Student: The site's most distinctive residue is the glycine at the very tip of the target, a bacterial MoaD/ThiS family protein, where it ends a Leu-Leu-Ala-Gly-Gly tail.

The target sequence is: MISDHSPLGFLQTLRGKIAMKIEIEFIGFPVIYDLFPEGRHPYSFPGNSIPQLVEDLIVRYGQRLEEALRETGTKRMDPTILVRINGKFISKEEIAGWELGEGDQLTFLKLLAGG

The starting antibody Fv is: VH: QVQLTESGPGLVAPSQSLSITCTVSGFSLTIFIIHWVRQPPGKGLEWLVVIIGDDYKIYNSALKSRLSISKDNSKSQVFLKMNSLQTDDTAMYYCARMGYGDYWGQGTTLTVSS VL: DIELTQSPATLSVTPGDSVSLSCRASQSVSLYLHWYQQKSHESPRLLIKYASYLASGIPSRFSGSGSGTDFTLSINSVETEDFGMYFCQQGYDFPYTFGGGTKLEIK

This is the structural model for those sequences.
Amino acid sequence: MISDHSPLGFLQTLRGKIAMKIEIEFIGFPVIYDLFPEGRHPYSFPGNSIPQLVEDLIVRYGQRLEEALRETGTKRMDPTILVRINGKFISKEEIAGWELGEGDQLTFLKLLAGG
Amino acid sequence: QVQLTESGPGLVAPSQSLSITCTVSGFSLTIFIIHWVRQPPGKGLEWLVVIIGDDYKIYNSALKSRLSISKDNSKSQVFLKMNSLQTDDTAMYYCARMGYGDYWGQGTTLTVSS
Amino acid sequence: DIELTQSPATLSVTPGDSVSLSCRASQSVSLYLHWYQQKSHESPRLLIKYASYLASGIPSRFSGSGSGTDFTLSINSVETEDFGMYFCQQGYDFPYTFGGGTKLEIK
Repeated sequence: MISDHSPLGFLQTLRGKIAMKIEIEFIGFPVIYDLFPEGRHPYSFPGNSIPQLVEDLIVRYGQRLEEALRETGTKRMDPTILVRINGKFISKEEIAGWELGEGDQLTFLKLLAGG
Repeated sequence: QVQLTESGPGLVAPSQSLSITCTVSGFSLTIFIIHWVRQPPGKGLEWLVVIIGDDYKIYNSALKSRLSISKDNSKSQVFLKMNSLQTDDTAMYYCARMGYGDYWGQGTTLTVSS
Repeated sequence: DIELTQSPATLSVTPGDSVSLSCRASQSVSLYLHWYQQKSHESPRLLIKYASYLASGIPSRFSGSGSGTDFTLSINSVETEDFGMYFCQQGYDFPYTFGGGTKLEIK
């Protein structure tokens, strides 16, 4: 749930989840090519972080996305996946704390895809 | 049948340019990625460069100023160019699909000699 | 760059011996360490992926172990076709790098 506030406080969230709208691209992921063909794809998810994006992708598309994006045997993103945001690579250390903005262009790149 | 084949000039004089072509078959360059690796005689392997999609290119930083890479998906070809050749650029040059199956070409020898 | 140091540089053995080859990384590469075999006048051939998984078609006498910075390739009962060069390769961070190699030769 994206942090929000309501004039009514706790009664219930009168505002639904606020979806972050970005564009995503996958390069070097042949096992999910039928889901995400070459190019950028509009994507909406609840949240503003790369880990939240990854979790939403896995929940929505299931095991193929999990195997594509996660380090085998863990809940962490595969550390060999490169992330490029708006034309700039970000470091492995920056991924977990990166705050995405509306309209960001995010590319996942995996150059040594497992067979 | 996955296959990769390198073709290049063989012998080149110092200061000139290298151009090598990797021709692939059995898979699409729109889906899979090709790496370039070289091996000087009697020595180890050195990763050079990769092209990802149409515009993403990642280079070995030590060689970045002299390397360029491009591809033609419709011809199933990847092109490696290296400028300002020196004698220590003498090596076997390989193209490879690393990961999702591991496939290497036979390599093409470049000799840089006056 | 992540430097991979292989030892020994040369290993002389008799067919039937069991051997271990070492690869040490200058910083952690987690499990993203791969092993290649290269025979004379041939292209490299992937043996082990992700430290411990046999590549397709590789005999079970080959095995890999390790994580982080220290990795081992083991060959149980070396056969004559196993003589050649062995390289480790890290796929954790750019530039991808290879070790200097271990030559496995007949005693």

How should I read the results?

Tutor: Every structure and every verdict on binding here comes from computation, with no experiment behind it. H: and L: mark the antibody's heavy and light chains, each numbered sequentially, and unprefixed residues are the target's. Each mutant is built on, and compared with, the best design so far, the incumbent.

Student: Take L:Y92Q. In CDR-L3, L:Tyr92 rests against Pro79 and Lys92, and its backbone hydrogen-bonds to that lysine. What does glutamine do?

Tutor: It is predicted to be harmful, and the model cannot place the antibody with confidence. Glutamine could still make the backbone bond, so the loss is probably the ring's broad surface against the proline and lysine.

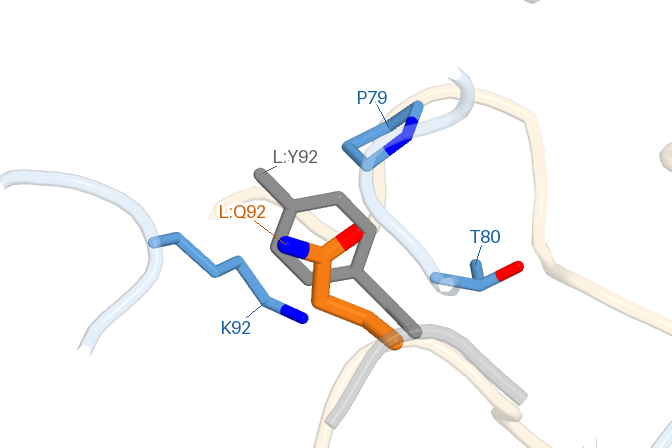
L:Y92Q overlaid on the earlier pose near Pro79, Thr80 and Lys92, with the old side chain gray, the new one orange and target residues blue. Each close-up shows one of several predicted models, with close polar atoms joined by dashes; the description keeps to bonds found in a majority of the models.

Student: What about H:I33G, in CDR-H1, where the isoleucine touches Leu111?

Tutor: That mutant ranks far lower, with no reliable pose. Glycine presumably takes away a hydrophobic partner of Leu111 and may also loosen the loop.

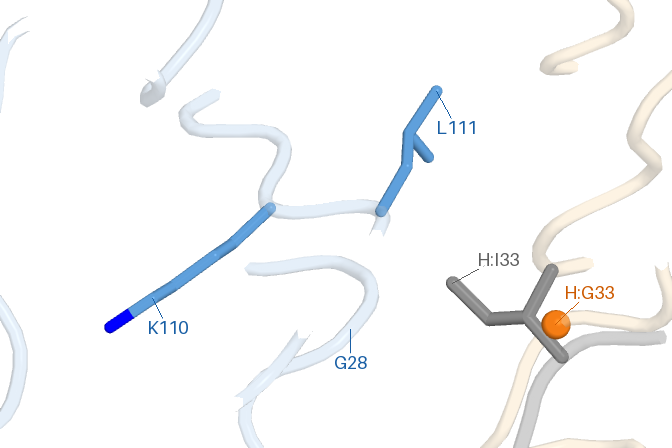
H:I33G overlaid on the earlier pose, with Gly28, Lys110 and Leu111.

Student: H:Ile58, in CDR-H2, leans on Phe89. How does H:I58V fare?

Tutor: It is less likely to bind, by the model, and its placement is uncertain. Valine is one carbon shorter and may not reach as well, though that is a tentative explanation.

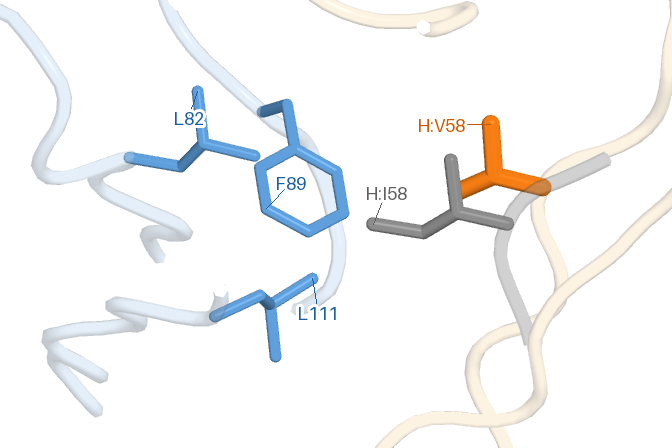
H:I58V beside Leu82, Phe89 and Leu111.

Student: L:Y96K replaces a CDR-L3 tyrosine lying against Leu111 and Leu112. What follows?

Tutor: The mutation is computed to be strongly unfavorable, and no dependable pose emerges. It likely trades a ring that suits two leucines for a charge they cannot compensate.

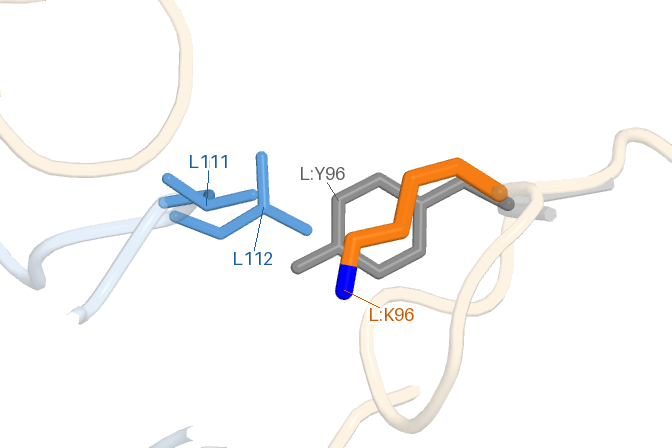
L:Y96K overlaid on the earlier pose, with Leu111 and Leu112.

Student: Consider H:I52R/L:D93F. H:Ile52, in CDR-H2, meets Ile27, Leu109 and Leu111, while L:Asp93, in CDR-L3, touches Lys92.

Tutor: The pair ranks much lower and gives no trustworthy complex. Arginine brings charge to a hydrophobic patch, and phenylalanine removes an acid beside a lysine. Either could be responsible.

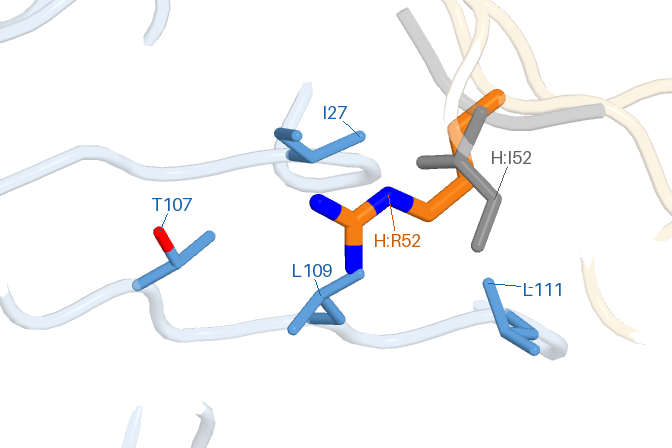
The H:I52R mutation overlaid on the earlier pose, with Ile27, Thr107, Leu109 and Leu111.

Student: And L:Y32S/L:G91V? L:Tyr32, in CDR-L1, hydrogen-bonds to Glu71 and lies against Pro79 and Thr80. L:Gly91, in CDR-L3, just grazes Thr80 and Leu112.

Tutor: Together they are predicted to be very harmful, leaving the pose unsettled. Serine lacks the tyrosine's reach, and valine may crowd a tight spot, but the two effects cannot be separated.

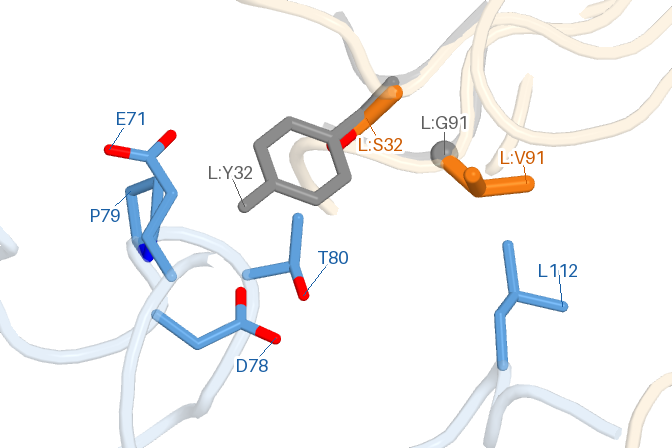
L:Y32S/L:G91V overlaid on the earlier pose, with Glu71, Asp78, Pro79, Thr80 and Leu112.

Student: L:G91K/L:D93N changes that same glycine, along with the aspartate next to Lys92. What happens?

Tutor: By the model, this mutant is far less likely to bind, and it finds no convincing position. A long, charged side chain may fit poorly near Leu112, or the lost negative charge may matter near Lys92.

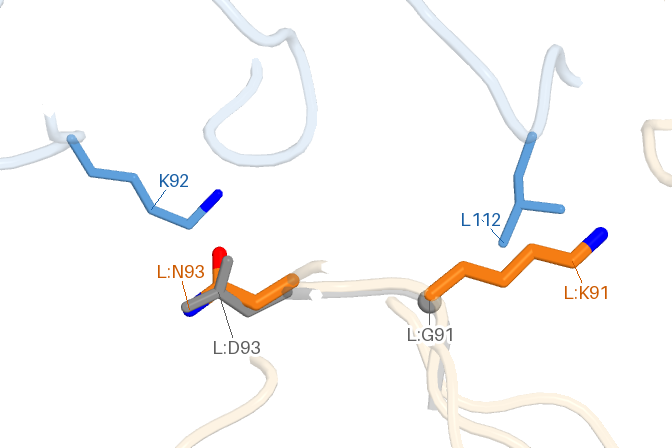
L:G91K/L:D93N overlaid on the earlier pose, with Lys92 and Leu112.

Student: In CDR-L2, L:Tyr50 touches Gly114 and hydrogen-bonds to its backbone. What does L:Y50R do?

Tutor: It ranks higher and becomes the incumbent. Arginine keeps both interactions with Gly114, while H:Tyr100 gains contact with Val31. A positive charge may suit the nearby carboxylate that ends the target chain, though no salt bridge appears. H:Ile58 also leaves Phe89, so that contact alone hardly explains the earlier valine result.

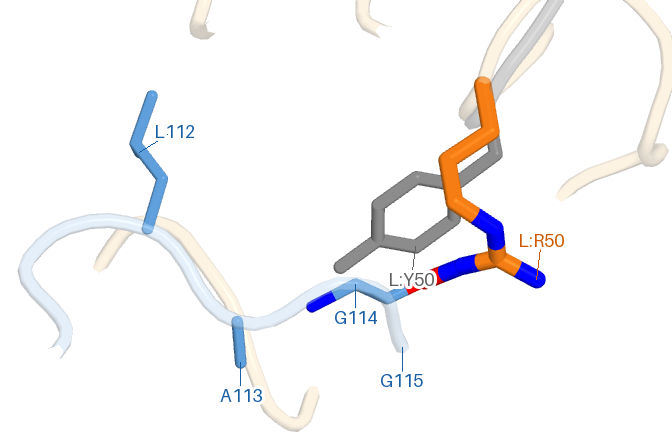
L:Y50R beside Leu112, Ala113, Gly114 and Gly115.

Student: How about L:Y32K, at the tyrosine that meets Glu71, Pro79 and Thr80?

Tutor: It is computed to be highly unfavorable, with no reliable pose. Lysine might seem a natural partner for Glu71, but the position apparently needs the ring's packing on Pro79 and Thr80 as well as a polar tip.

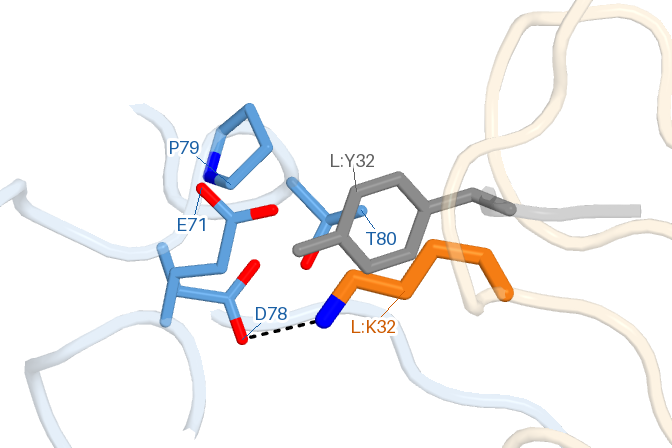
L:Y32K beside Glu71, Asp78, Pro79 and Thr80.

Student: L:Y96R puts arginine where the tyrosine meets Leu111 and Leu112. How does it compare?

Tutor: It ranks far below the incumbent, and the model is unsure where the antibody sits. Arginine's flat end offers some surface, but, as with lysine, a charge against these leucines is the probable trouble.

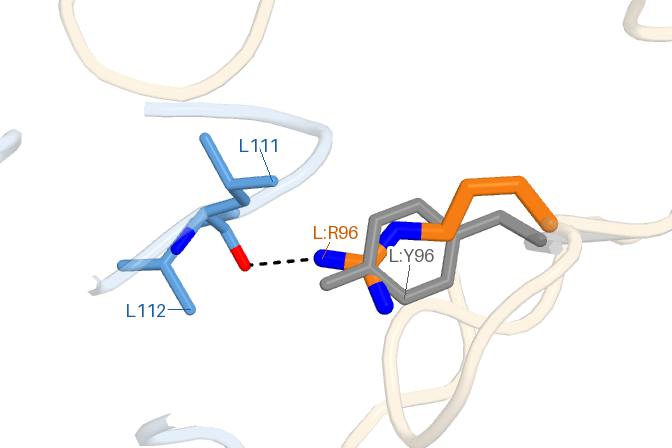
L:Y96R beside Leu111 and Leu112.

Student: Now H:I33L/L:Y96H. In the incumbent, H:Ile33 touches Gly28 and Leu111, and L:Tyr96 still meets both tail leucines.

Tutor: The combination is predicted to be helpful and is carried forward. H:Leu33 keeps Leu111, while L:His96 touches Leu112 and Ala113 and hydrogen-bonds to the alanine's backbone. H:Met98 gains Ala113, L:His34 gains Gly114 and H:Ile58 gains Leu111. In exchange, H:His35 loses its bond to the Leu111 backbone, and H:Ile52 leaves Leu109 and Leu111. The tail seems to resettle against side chains of similar character, but neither mutation can take the credit alone.

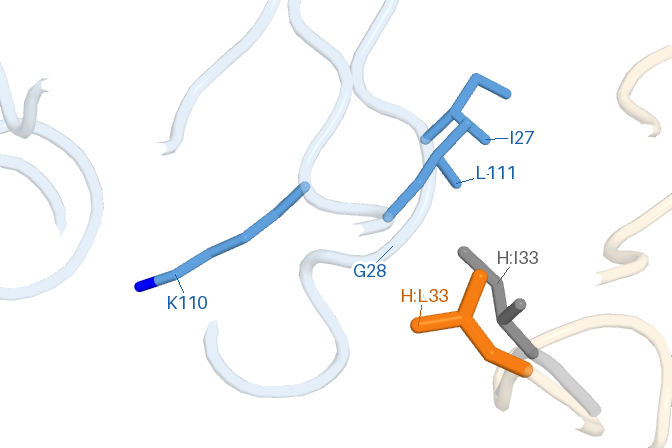
The H:I33L mutation beside Ile27, Gly28, Lys110 and Leu111.

Student: What of H:L33W/L:Y32N? That leucine contacts Leu111, and the tyrosine contacts Glu71, Pro79 and Thr80.

Tutor: The mutant is much less likely to bind, by the model, and has no settled pose. Tryptophan may be too bulky, but losing the L:Tyr32 ring could be enough, given the lysine result there.

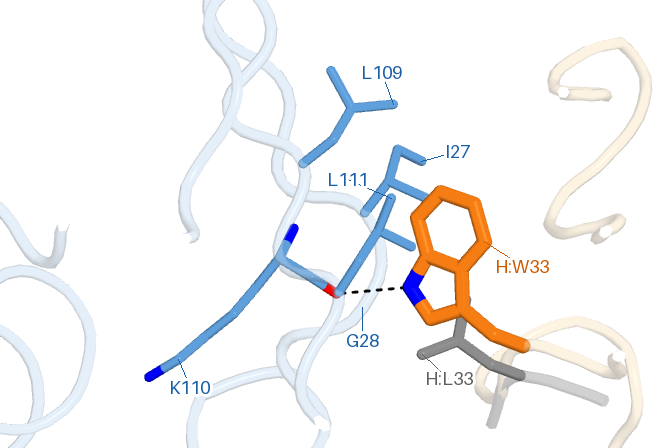
The H:L33W mutation beside Ile27, Gly28, Leu109, Lys110 and Leu111.

Student: L:Phe94, in CDR-L3, lies against Leu82, Leu111 and Leu112. What comes of L:F94P?

Tutor: It is computed to be favorable, making it the new incumbent. Proline keeps Leu82 and Leu111. H:His35 regains its bond to the Leu111 backbone, H:Ile52 returns to that leucine, and L:Asp93 forms a salt bridge with Lys92. Proline may stiffen the loop in a shape that positions the neighboring aspartate well.

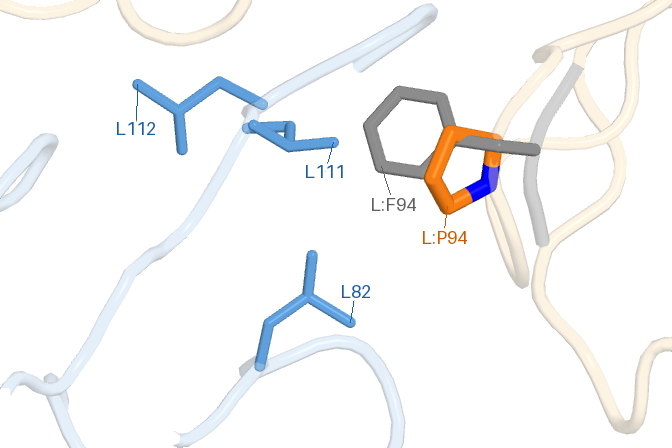
L:F94P beside Leu82, Leu111 and Leu112.

Student: And H:I52V, where the isoleucine currently touches Ile27, Leu109 and Leu111?

Tutor: It is predicted to be harmless, with no real gain, so the incumbent stays. Valine keeps Ile27 and Leu109 but lets go of Leu111. Other residues around that leucine probably make the loss tolerable.

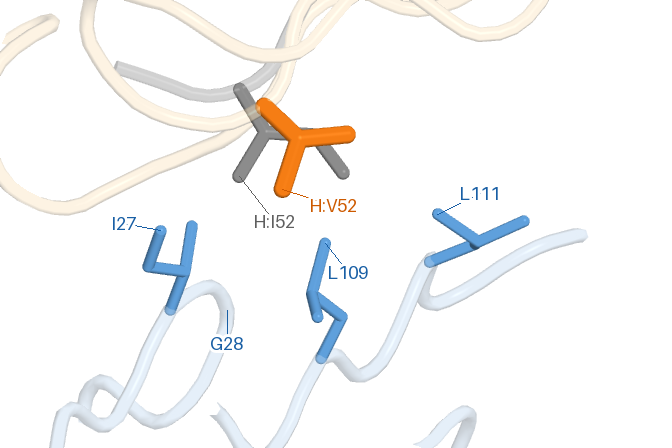
H:I52V beside Ile27, Gly28, Leu109 and Leu111.

Student: L:His34, in CDR-L1, hydrogen-bonds to the backbone of Ala113 and Gly114 and touches the glycine. What does L:H34Y do?

Tutor: It ranks about level and is not kept. Tyrosine only brushes Leu112, Ala113 and Gly114. Those hydrogen bonds seem dispensable, and the contacts do not show what compensates.

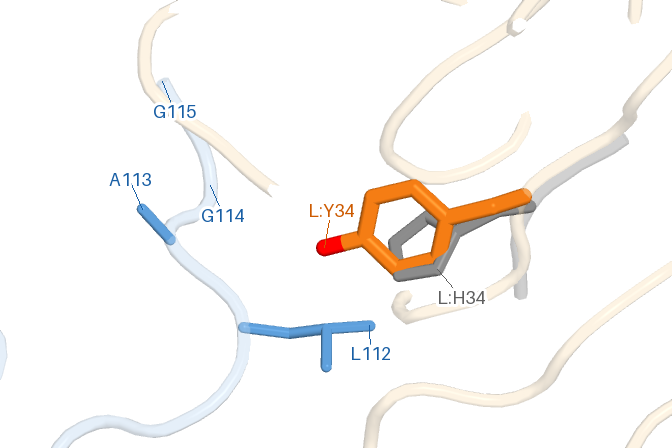
L:H34Y beside Leu112, Ala113, Gly114 and Gly115.

Student: Consider H:L33I/L:H96W. At this point H:Leu33 touches Gly28 and Leu111, and L:His96 touches Leu111 and Ala113.

Tutor: This mutant is more likely to bind, by the model, and takes over as incumbent. The restored H:Ile33 meets Leu111, and L:Trp96 covers both tail leucines, although L:Pro94 loses Leu111. H:Met98 gains a backbone-to-backbone hydrogen bond with Ala113, and the framework residue L:Lys49 touches Gly114 and bonds to the Gly115 backbone. A broad ring plausibly seats the tail well, but its effect is not isolated from the isoleucine's.

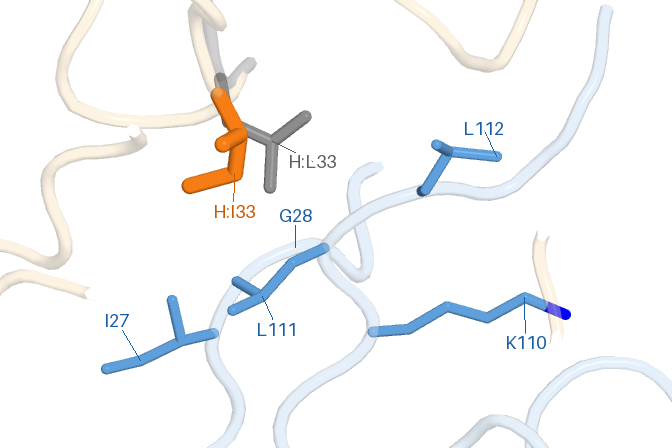
The H:L33I mutation beside Ile27, Gly28, Lys110, Leu111 and Leu112.

Student: H:Gly99, in CDR-H3, makes only glancing contact with Ala113, Gly114 and Gly115. How does H:G99H fare?

Tutor: It is computed to be roughly neutral, so the incumbent stands. Histidine reaches Gly28, and H:Tyr100 gains a backbone hydrogen bond with Gly115. However, H:Tyr100 leaves Ala113 and L:Lys49 loses its hold on Gly115, so gains and losses may cancel.

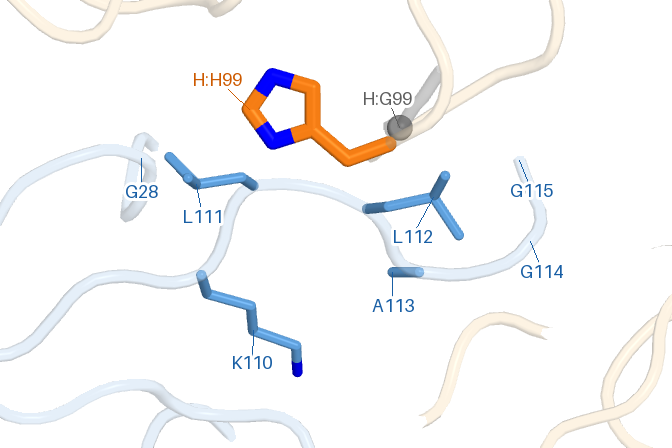
H:G99H beside Gly28, Lys110 and the tail from Leu111 to Gly115.

Student: And H:G99R, replacing that same glycine beside the tail?

Tutor: It is predicted to be very harmful. Arginine hydrogen-bonds to the Gly28 backbone and lies against Lys110, Leu111 and Leu112, which puts its charge close to the lysine's. H:Tyr100 loses Ala113, and L:Asp93 loses its packing on Lys92. Since histidine is tolerated, repulsion from Lys110 is a likelier cause than simply adding a side chain.

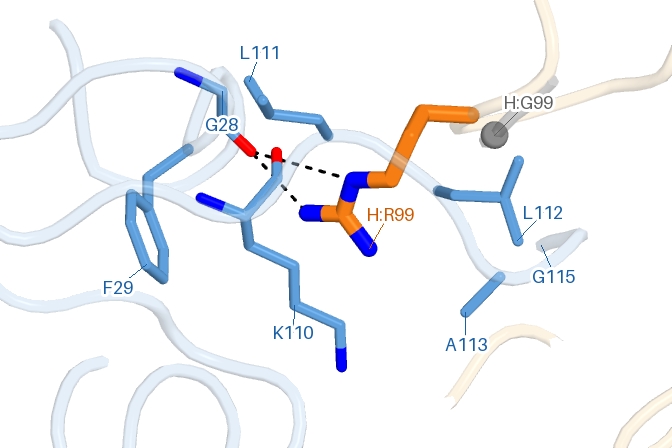
H:G99R beside Gly28, Phe29, Lys110, Leu111, Leu112, Ala113 and Gly115.

Student: Which design comes out best overall?

Tutor: The one carrying L:Y50R/L:F94P/L:Y96W, with the heavy chain back at its starting sequence. It ranks far higher than the start, and its predicted interface is confident. L:Arg50 shows no direct contact in this final model, so the reason for its benefit remains uncertain.

Its sequence is: VH: QVQLTESGPGLVAPSQSLSITCTVSGFSLTIFIIHWVRQPPGKGLEWLVVIIGDDYKIYNSALKSRLSISKDNSKSQVFLKMNSLQTDDTAMYYCARMGYGDYWGQGTTLTVSS VL: DIELTQSPATLSVTPGDSVSLSCRASQSVSLYLHWYQQKSHESPRLLIKRASYLASGIPSRFSGSGSGTDFTLSINSVETEDFGMYFCQQGYDPPWTFGGGTKLEIK

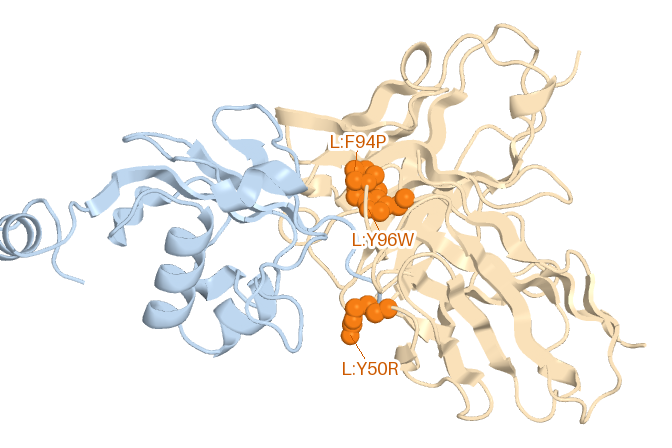
The final complex, with the target pale blue, the binder pale orange and the side chains that differ from the start as orange spheres.

Student: So what does this target want from a binder?

Tutor: The predictions favor hydrophobic side chains around Leu111 and Leu112, with hydrogen bonds along the tail's backbone. That means isoleucine or leucine at H:33, isoleucine or valine at H:52, and an aromatic ring at L:96, with tryptophan in the best design. H:His35, H:Met98 and L:Lys49 supply the backbone bonds, and arginine is preferred to tyrosine nearby at L:50.

Beside the tail, they favor tyrosines at L:32 and L:92 against Pro79, and proline at L:94 against Leu82, with L:Asp93 pairing with Lys92. H:Ile31, H:Phe32 and H:Tyr100 cover Pro30, though no mutant tests them.

They disfavor lysine or arginine at L:96 next to the leucines, arginine at H:99 next to Lys110, removing the H:33 side chain, shortening H:Ile58, and giving up either tyrosine ring at Pro79. Larger residues at L:91 appear only in paired mutations that rank far lower, so glycine is the cautious choice there.